# A nanobody against bacterial holo-[acyl-carrier-protein] synthase

The starting design was a 119-residue nanobody set against a helix and the neighboring strands of bacterial holo-[acyl-carrier-protein] synthase. Every structure and binding outcome here came from computation, not experiment.

Target sequence: MILGIGTDMTEIDRIRDSIARFGDRFLHRIFTPGEIAYCLRKRASEESFAARFAAKEAAAKALGTGISRGISWQEIEVRRQPGERPTIHFTGRAAERAVAMGIAAAHLSLTHTRGMALATVIVEGPGC

Starting design: QLQLVESGGGLVQPGGSLRLSCEASGSISGIYIPAWYRQAPGKQRELVAWISSGGRINYADSVKGRFTISRDNAKNTVYLQMNSLRPEDTAIYYCAAAKNTDRGFRLHWGKGTPVTVSS

Predicted starting complex, target first:
Amino acid sequence: MILGIGTDMTEIDRIRDSIARFGDRFLHRIFTPGEIAYCLRKRASEESFAARFAAKEAAAKALGTGISRGISWQEIEVRRQPGERPTIHFTGRAAERAVAMGIAAAHLSLTHTRGMALATVIVEGPGC
Amino acid sequence: QLQLVESGGGLVQPGGSLRLSCEASGSISGIYIPAWYRQAPGKQRELVAWISSGGRINYADSVKGRFTISRDNAKNTVYLQMNSLRPEDTAIYYCAAAKNTDRGFRLHWGKGTPVTVSS
């Protein structure tokens, strides 16, 4: 059973501009240390940051809360192993919300084109 | 591969008490949020309580004041103390734990322990 779905789009230039303006303060407020390390290894790091920004927003929508309702950016993490699809991980209050909803698994898809990053998150319950 | 084993269920009279235990084994690191759920016959599985690693606790409205969740981190065990039991508390009680795996967020389930509250 699908318990929630969220989609979000983020302009890559918006992320580039935020990094240029605020630097590490912006990065450490939004992204986990693992996400920062991963994205900085990429040639077009802004694309990878924008995808993760969109993923966090999409995940918060799938949880039915948005980021602003006690769930922080750091509590939603995108991870990716080489050659594998990206995965979404919850901690803190995001994880508490996921437990309260009975979420058995969370799924993530990312793409980007024409200066935009897009993320979709689906959360499902047990019994499917 | 995390395994969760519940115990402590049984038959009890209304107004009585039971203490459920859930012991985690296998992949014991990475248990982030232990929880108790229950499923009455013909009903959907519902949240009863959870306890976070930081000590935050949540209860379903129907059990507040009667049930207490706690954990022993040294034993990887979570408990549900159930007091003032009512016939409506009759269900199979499931232990669950939220964990971030290499494939993402997952909620892992035990096999359940039956609780019957009856005269």
């Amino acid at each position: 059973m699908i318990l929630g779905i969220g989609t979000d789009m983020t302009e890559i230039d918006r992320i580039r501009d935020s990094i240029a303006r605020f630097g590490d303060r912006f990065l450490h407020r939004i992204f986990t240390p693992g996400e920062i390390a991963y994205c900085l290894r990429k040639r077009a790091s802004e694309e990878s940051f924008a995808a993760r920004f969109a993923a966090k927003e999409a995940a918060a929508k799938a949880l039915g809360t948005g980021i602003s309702r006690g769930i922080s950016w750091q509590e939603i993490e995108v991870r990716r192993q080489p050659g594998e699809r990206p995965t979404i991980h919850f901690t803190g209050r995001a994880a508490e919300r996921a437990v309260a909803m009975g979420i058995a698994a969370a799924h993530l898809s990312l793409t980007h084109t024409r200066g935009m990053a897009l993320a979709t998150v689906i959360v499902e319950g047990p019994g499917c | 591969q995390l395994q969760l084993v519940e115990s402590g269920g049984g038959l009890v009279q209304p107004g009585g008490s039971l203490r459920l235990s859930c012991e985690a084994s296998g992949s014991i690191s990475g248990i982030y949020i232990p929880a108790w759920y229950r499923q009455a016959p013909g009903k959907q599985r519902e949240l009863v309580a959870w306890i976070s690693s930081g000590g935050r606790i949540n209860y379903a409205d129907s059990v507040k004041g009667r049930f207490t969740i706690s954990r022993d981190n040294a034993k990887n065990t979570v408990y549900l103390q159930m007091n003032s039991l009512r016939p409506e508390d009759t269900a199979i009680y499931y232990c669950a734990a939220a964990k971030n795996t290499d494939r993402g967020f997952r909620l892992h389930w035990g096999k359940g322990t039956p609780v019957t509250v009856s005269s």

Numbering is sequential along each chain, with no antibody scheme applied. The binder's Ile33, Leu47 and Trp50 lay on the target helix between Ala95 and Ala100, and its Arg56 formed a salt bridge with target Glu96. CDR3 followed the strands, hydrogen bonding to the backbone of target Ile88, Phe90 and Ala104. Each design was compared with the reference, the best design up to that point.

## CDR3 between helix and strand

Replacing phenylalanine 105 with tryptophan in CDR3 was predicted to stabilize the complex. The phenylalanine had paired its backbone with target Ile88 and rested against Phe90, Ala95, Ala98 and Ile103. Tryptophan kept all of this, reached target Val99 and added a hydrogen bond to the Ile103 backbone. The larger ring, with its NH donor, probably suited this hydrophobic pocket better. This design became the reference.

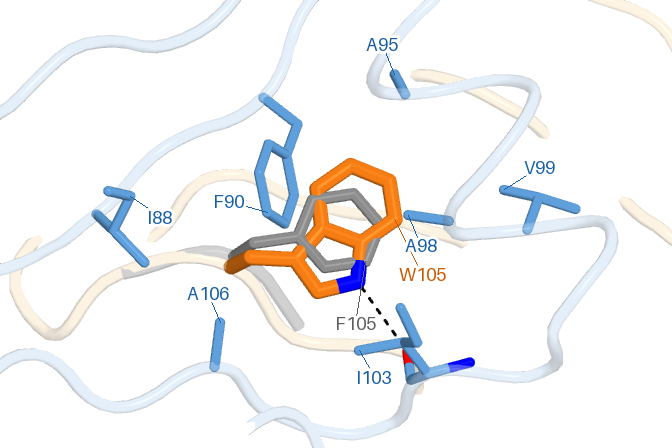
Phenylalanine 105 (gray) to tryptophan (orange), with target residues in blue, including Phe90, Val99 and Ile103. These views use one predicted model apiece and draw its polar contacts as dashes; the text follows the consensus of the predictions, so the two can differ.

Changing the same position again, tryptophan 105 to asparagine, was expected to give a much weaker binder. No reliable placement of the nanobody emerged, so there were no new contacts to inspect. A short polar amide presumably could not fill the space between target Phe90 and Ile103. Trp105 stayed.

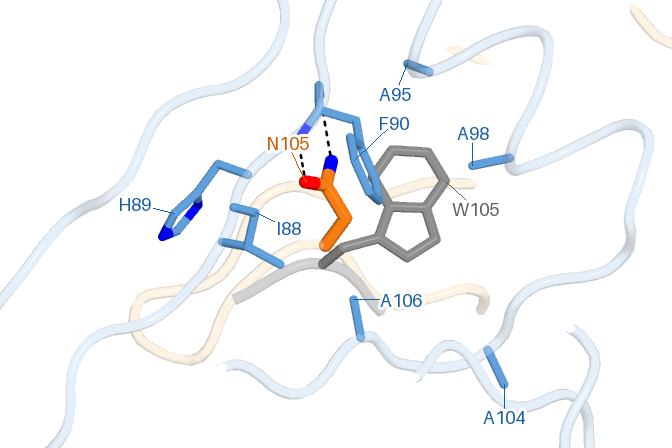
Tryptophan 105 to asparagine, with target Ile88, Phe90, Ala95 and Ala98.

## The helix face and the CDR3 loop

The next design combined isoleucine 33 to asparagine in CDR1 with arginine 56 to glycine in CDR2, and was expected to be a weaker binder. Asn33 still met target Glu96 and Val99 but lost Ala95, while Gly56 gave up the Glu96 salt bridge and the packing against Arg93. Binder Trp50 also lost its hold on the helix, although binder Ser53 gained a backbone hydrogen bond to Glu96. Either replacement could have been responsible, and neither was kept.

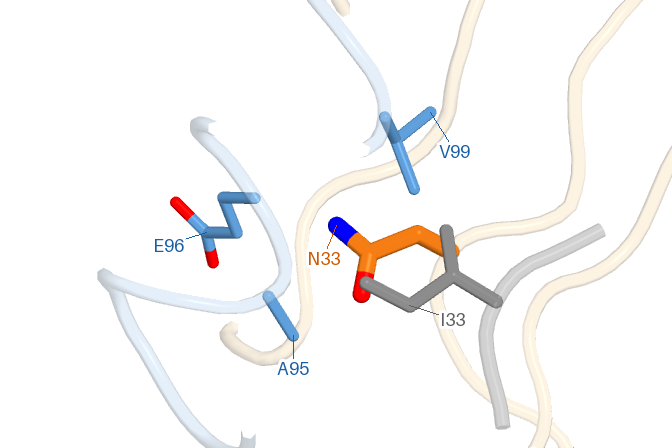
Isoleucine 33 to asparagine, with target Ala95, Glu96 and Val99.

Threonine 101 to isoleucine with arginine 103 to glutamate, both in CDR3, left predicted stability about the same. Before and after, these residues only grazed target His89 and Thr87, respectively, which may explain why even a charge reversal was tolerated. The reference was unchanged.

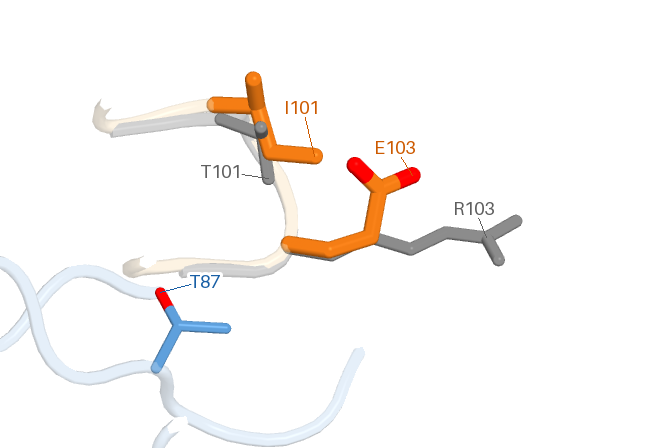
Threonine 101 to isoleucine and arginine 103 to glutamate, with target Thr87.

Together, arginine 56 to tryptophan in CDR2 and asparagine 100 to serine in CDR3 were predicted to destabilize the complex severely. In the reference, Arg56 paired with target Glu96, while Asn100 lay against target His89 and hydrogen bonded to the Phe90 backbone. Tryptophan lacks the charge and serine may have lacked the reach, but the modelled arrangement was too uncertain to show what happened. Both were dropped.

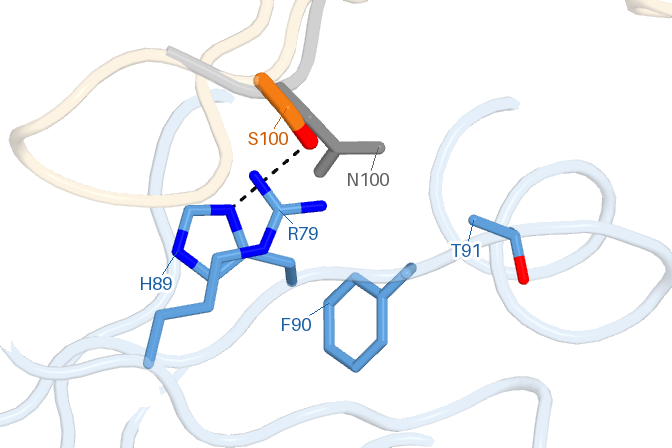
Asparagine 100 to serine, with target Arg79, His89, Phe90 and Thr91.

On its own, threonine 101 to isoleucine was expected to make the binder neither stronger nor weaker. Either side chain merely brushed target His89, so the extra hydrophobic surface apparently had little to rest on. The reference kept threonine.

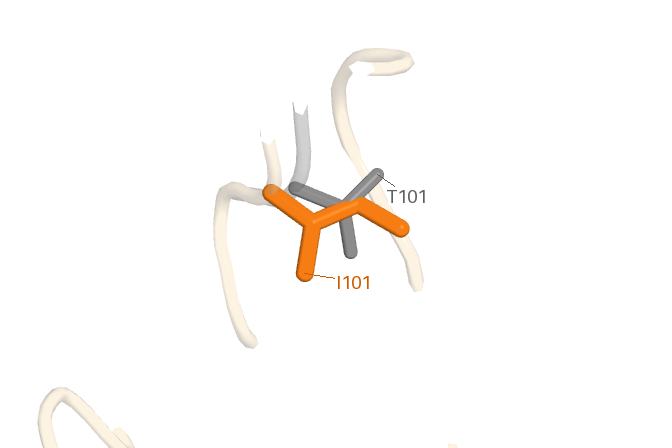
Threonine 101 to isoleucine, with no target residue near enough to draw.

Further along CDR3, arginine 106 to leucine with leucine 107 to valine was predicted to destabilize the complex. Arg106 had leaned on target Ala105, whereas Leu106 only skimmed Ala104. Val107 preserved the backbone pairing and packing with target Ala104 but no longer reached Gly102 or Ile103. The shorter side chains seemed to thin out this edge of the interface, though their effects could not be separated. The pair was set aside.

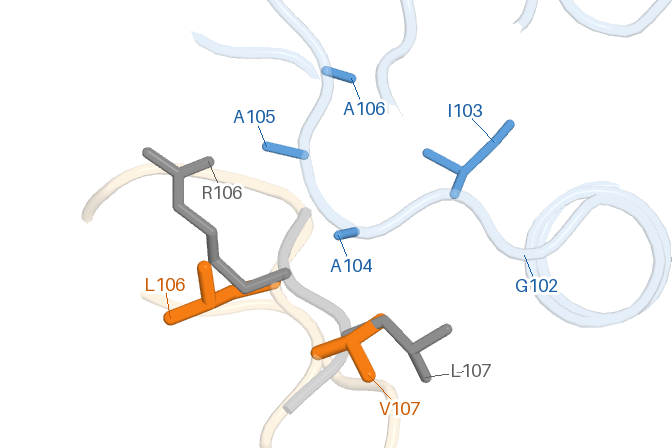
Arginine 106 to leucine and leucine 107 to valine, with target Gly102 through Ala106.

A design carrying threonine 101 to isoleucine and aspartate 102 to proline was expected to bind about as well as the reference. Ile101 stayed at the fringe of target His89, and Pro102 added only a faint touch on His89 to the aspartate's marginal contact with target Thr87. This stretch of CDR3 appeared to accept a stiffer backbone without profiting from it, and the reference stood.

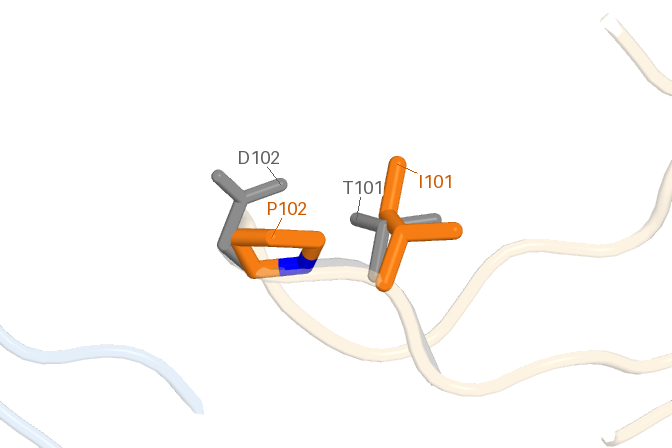
Threonine 101 to isoleucine and aspartate 102 to proline, with no target residue close enough to show.

## CDR1 at the rim

With isoleucine 28 to valine and tyrosine 32 to leucine, the nanobody was expected to be a stronger binder. Position 28 had no persistent target contact in either form. In the reference, Tyr32 lay against target Thr91 and Ala95 and hydrogen bonded to the Gly92 backbone, while Leu32 made only glancing contact with Phe90 and Ala95. These reduced contacts did not explain the gain. Both replacements entered the new reference alongside Trp105.

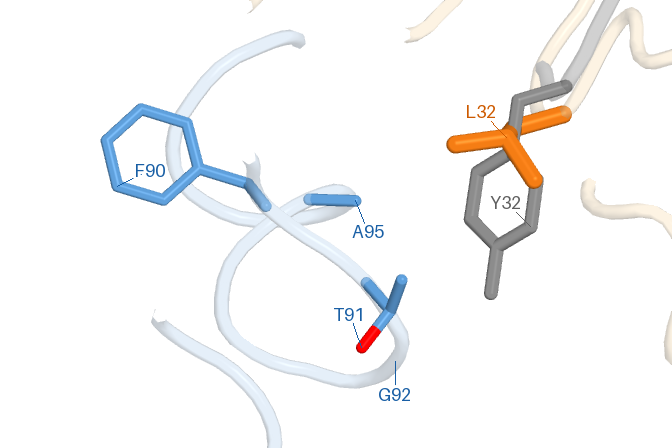
Tyrosine 32 to leucine, with target Phe90, Thr91, Gly92 and Ala95.

## CDR3 along the strand, and neighboring CDR1

Arginine 103 to glutamine in CDR3 made no appreciable difference to predicted stability. Both residues hardly reached target Thr87. As with the earlier glutamate, this suggested that charge mattered little here. Arginine remained.

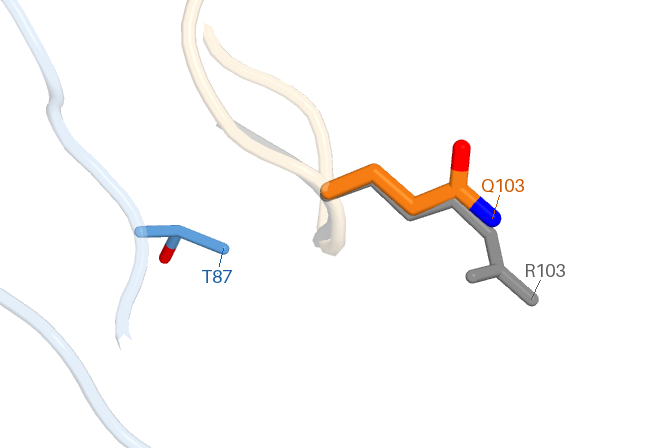
Arginine 103 to glutamine, with target Thr87.

Replacing tryptophan 105 with leucine was predicted to destabilize the complex greatly. In this reference the indole contacted target Phe90, Ala95, Ala98, Val99, Ile103 and Ala105, but the leucine design could not be placed with confidence. Hydrophobicity alone thus seemed insufficient. Since phenylalanine had supported a defined interface without a side-chain hydrogen bond, leucine probably lacked the broad surface of an aromatic ring. Trp105 was retained.

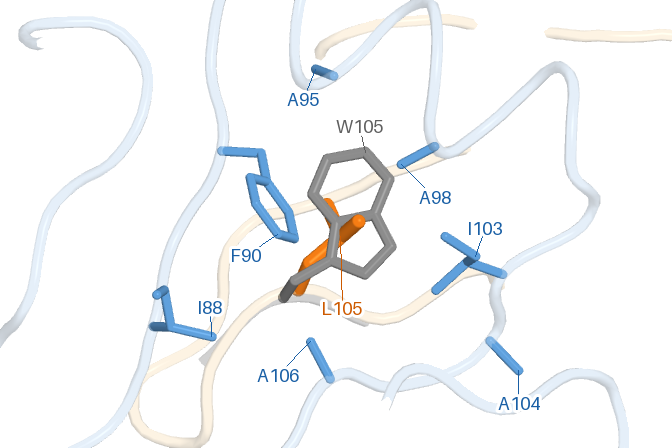
Tryptophan 105 to leucine, with target Phe90, Ala95, Ala98 and Ile103.

Asparagine 100 to proline was expected to yield a far weaker binder. The packing against target His89 and the hydrogen bond to the Phe90 backbone gave way to slight touches on Arg79 and His89. Proline has no hydrogen bond donor and may also have distorted the loop. A new contact between binder Trp105 and target Ala106 did not compensate, and the design was dropped.

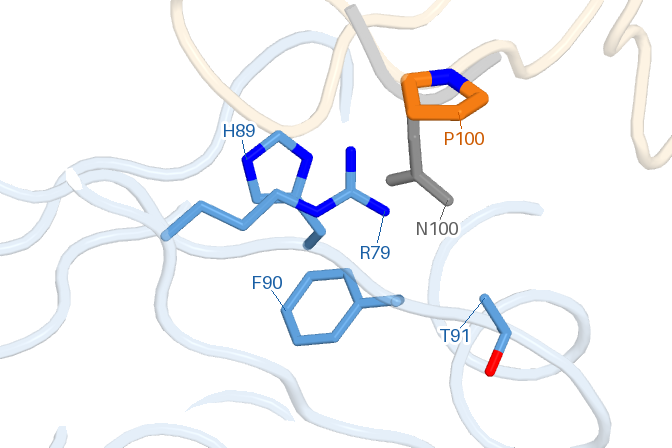
Asparagine 100 to proline, with target Arg79, His89, Phe90 and Thr91.

Pairing alanine 98 to phenylalanine with glycine 104 to serine, both in CDR3, was predicted to destabilize the complex sharply. The original small residues had scarcely met the target. Phe98 now pressed on target Val99, Ser104 made a backbone hydrogen bond to His89, and binder residues 100 to 102 gained hydrogen bonds to target His89, Arg79 and Gln81. However, binder Trp105 lost its backbone pairing with Ile88 and its contact with Val99, and binder Arg106 left Ala105. The added bulk probably shifted the loop out of its favored seat. Neither replacement was kept.

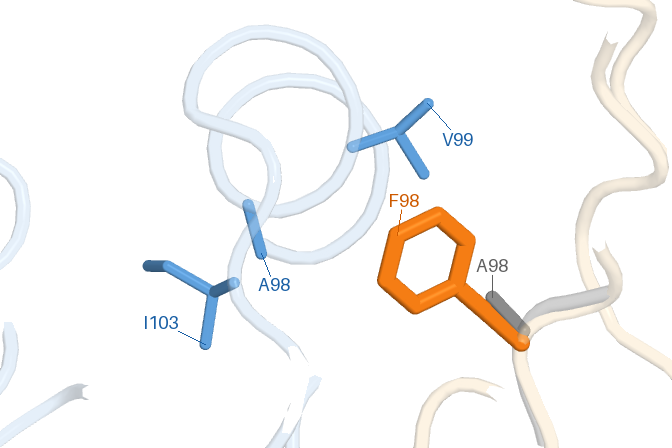
Binder alanine 98 to phenylalanine, with target Ala98, Val99 and Ile103.

The design with alanine 35 to serine in CDR1 and tryptophan 105 to serine in CDR3 was expected to be a much weaker binder. It had no dependable bound arrangement and was discarded. Ala35 had only grazed target Val99, so losing the indole was the likelier cause, in line with the single replacements at 105, although Ser35 could have contributed.

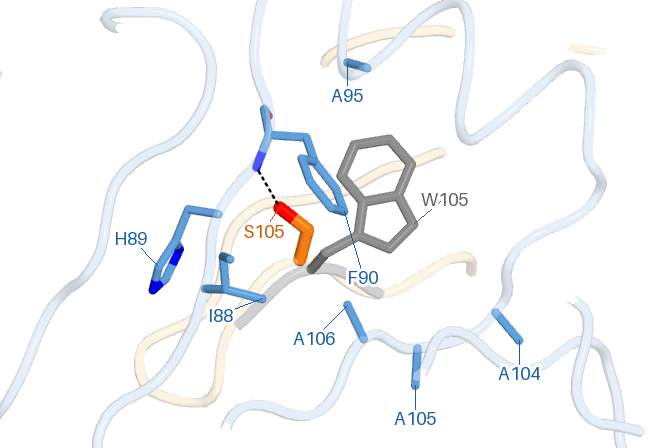
Tryptophan 105 to serine, with target Ile88, Phe90, Ala95 and Ala105.

Changing asparagine 100 to aspartate was predicted to destabilize the complex by a wide margin. Aspartate formed a salt bridge with target Arg79 and a hydrogen bond to His89, but lost the bond to the Phe90 backbone. Asparagine can donate a hydrogen bond to a backbone carbonyl, whereas the similarly shaped carboxylate cannot, and that difference plausibly outweighed the new interactions. Asn100 stayed.

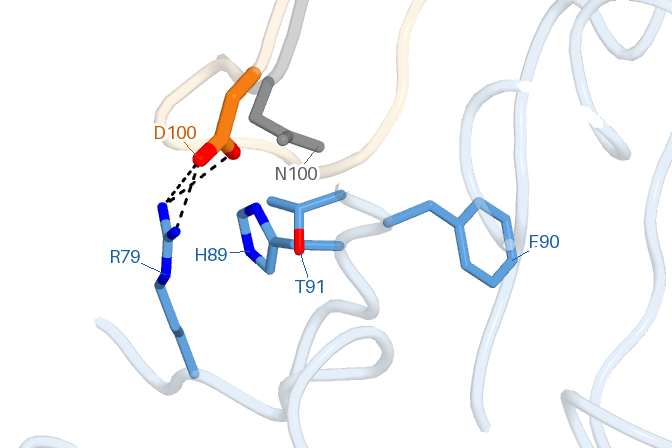
Asparagine 100 to aspartate, with target Arg79, His89, Phe90 and Thr91.

Proline 34 to threonine in CDR1, together with threonine 101 to isoleucine in CDR3, was predicted to stabilize the complex. Position 34 had no lasting target contact before or after, and position 101 still only brushed target His89, so the contacts offered no explanation. Ile101 had been neutral in an earlier reference, which hinted that removing the proline eased the backbone beside binder Ile33, but Thr34 was never tried alone. Both were carried forward.

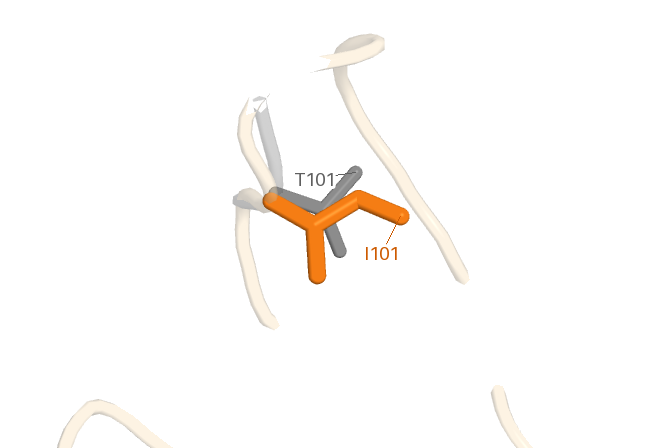
Threonine 101 to isoleucine, with no target residue within drawing distance.

## The whole interface

The best design overall carried Val28, Leu32, Thr34, Ile101 and Trp105. It was expected to be a far stronger binder than the starting design, and its interface was modelled with confidence.

Final design: QLQLVESGGGLVQPGGSLRLSCEASGSVSGILITAWYRQAPGKQRELVAWISSGGRINYADSVKGRFTISRDNAKNTVYLQMNSLRPEDTAIYYCAAAKNIDRGWRLHWGKGTPVTVSS

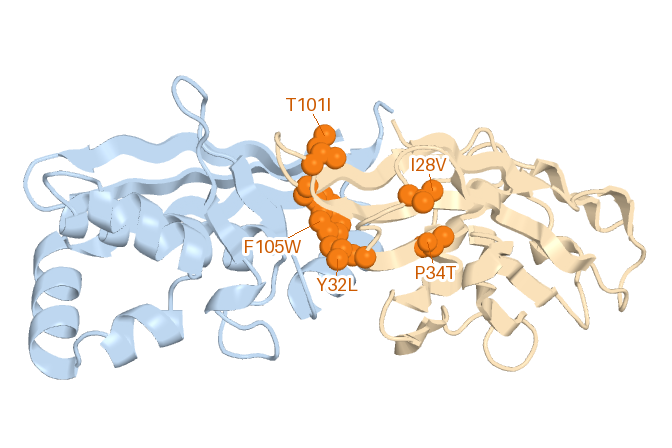
The final complex, with the target pale blue, the binder pale orange and side chains that differ from the start as orange spheres.

The predictions favored a large aromatic residue at binder position 105, with tryptophan the best tried, in the pocket lined by target Phe90, the helix and Ile103. They also favored asparagine at binder position 100, bonded to the target Phe90 backbone. Paired replacements gave less direct support for hydrophobic Ile33 and positive Arg56 against the helix and its Glu96, and for the longer side chains of binder Arg106 and Leu107 against target residues 102 to 105. Binder Tyr37, Leu47, Trp50 and Trp109 completed the interface but were never varied.

Binder positions 101 to 103 tolerated varied chemistry, and CDR1 replacements with little or no target contact featured in predicted gains. The changes to avoid, by these predictions, were smaller nonaromatic residues at 105, loss of the amide at 100, and bulk added at 98 and 104 together, where new hydrogen bonds came at the cost of backbone pairing with target Ile88.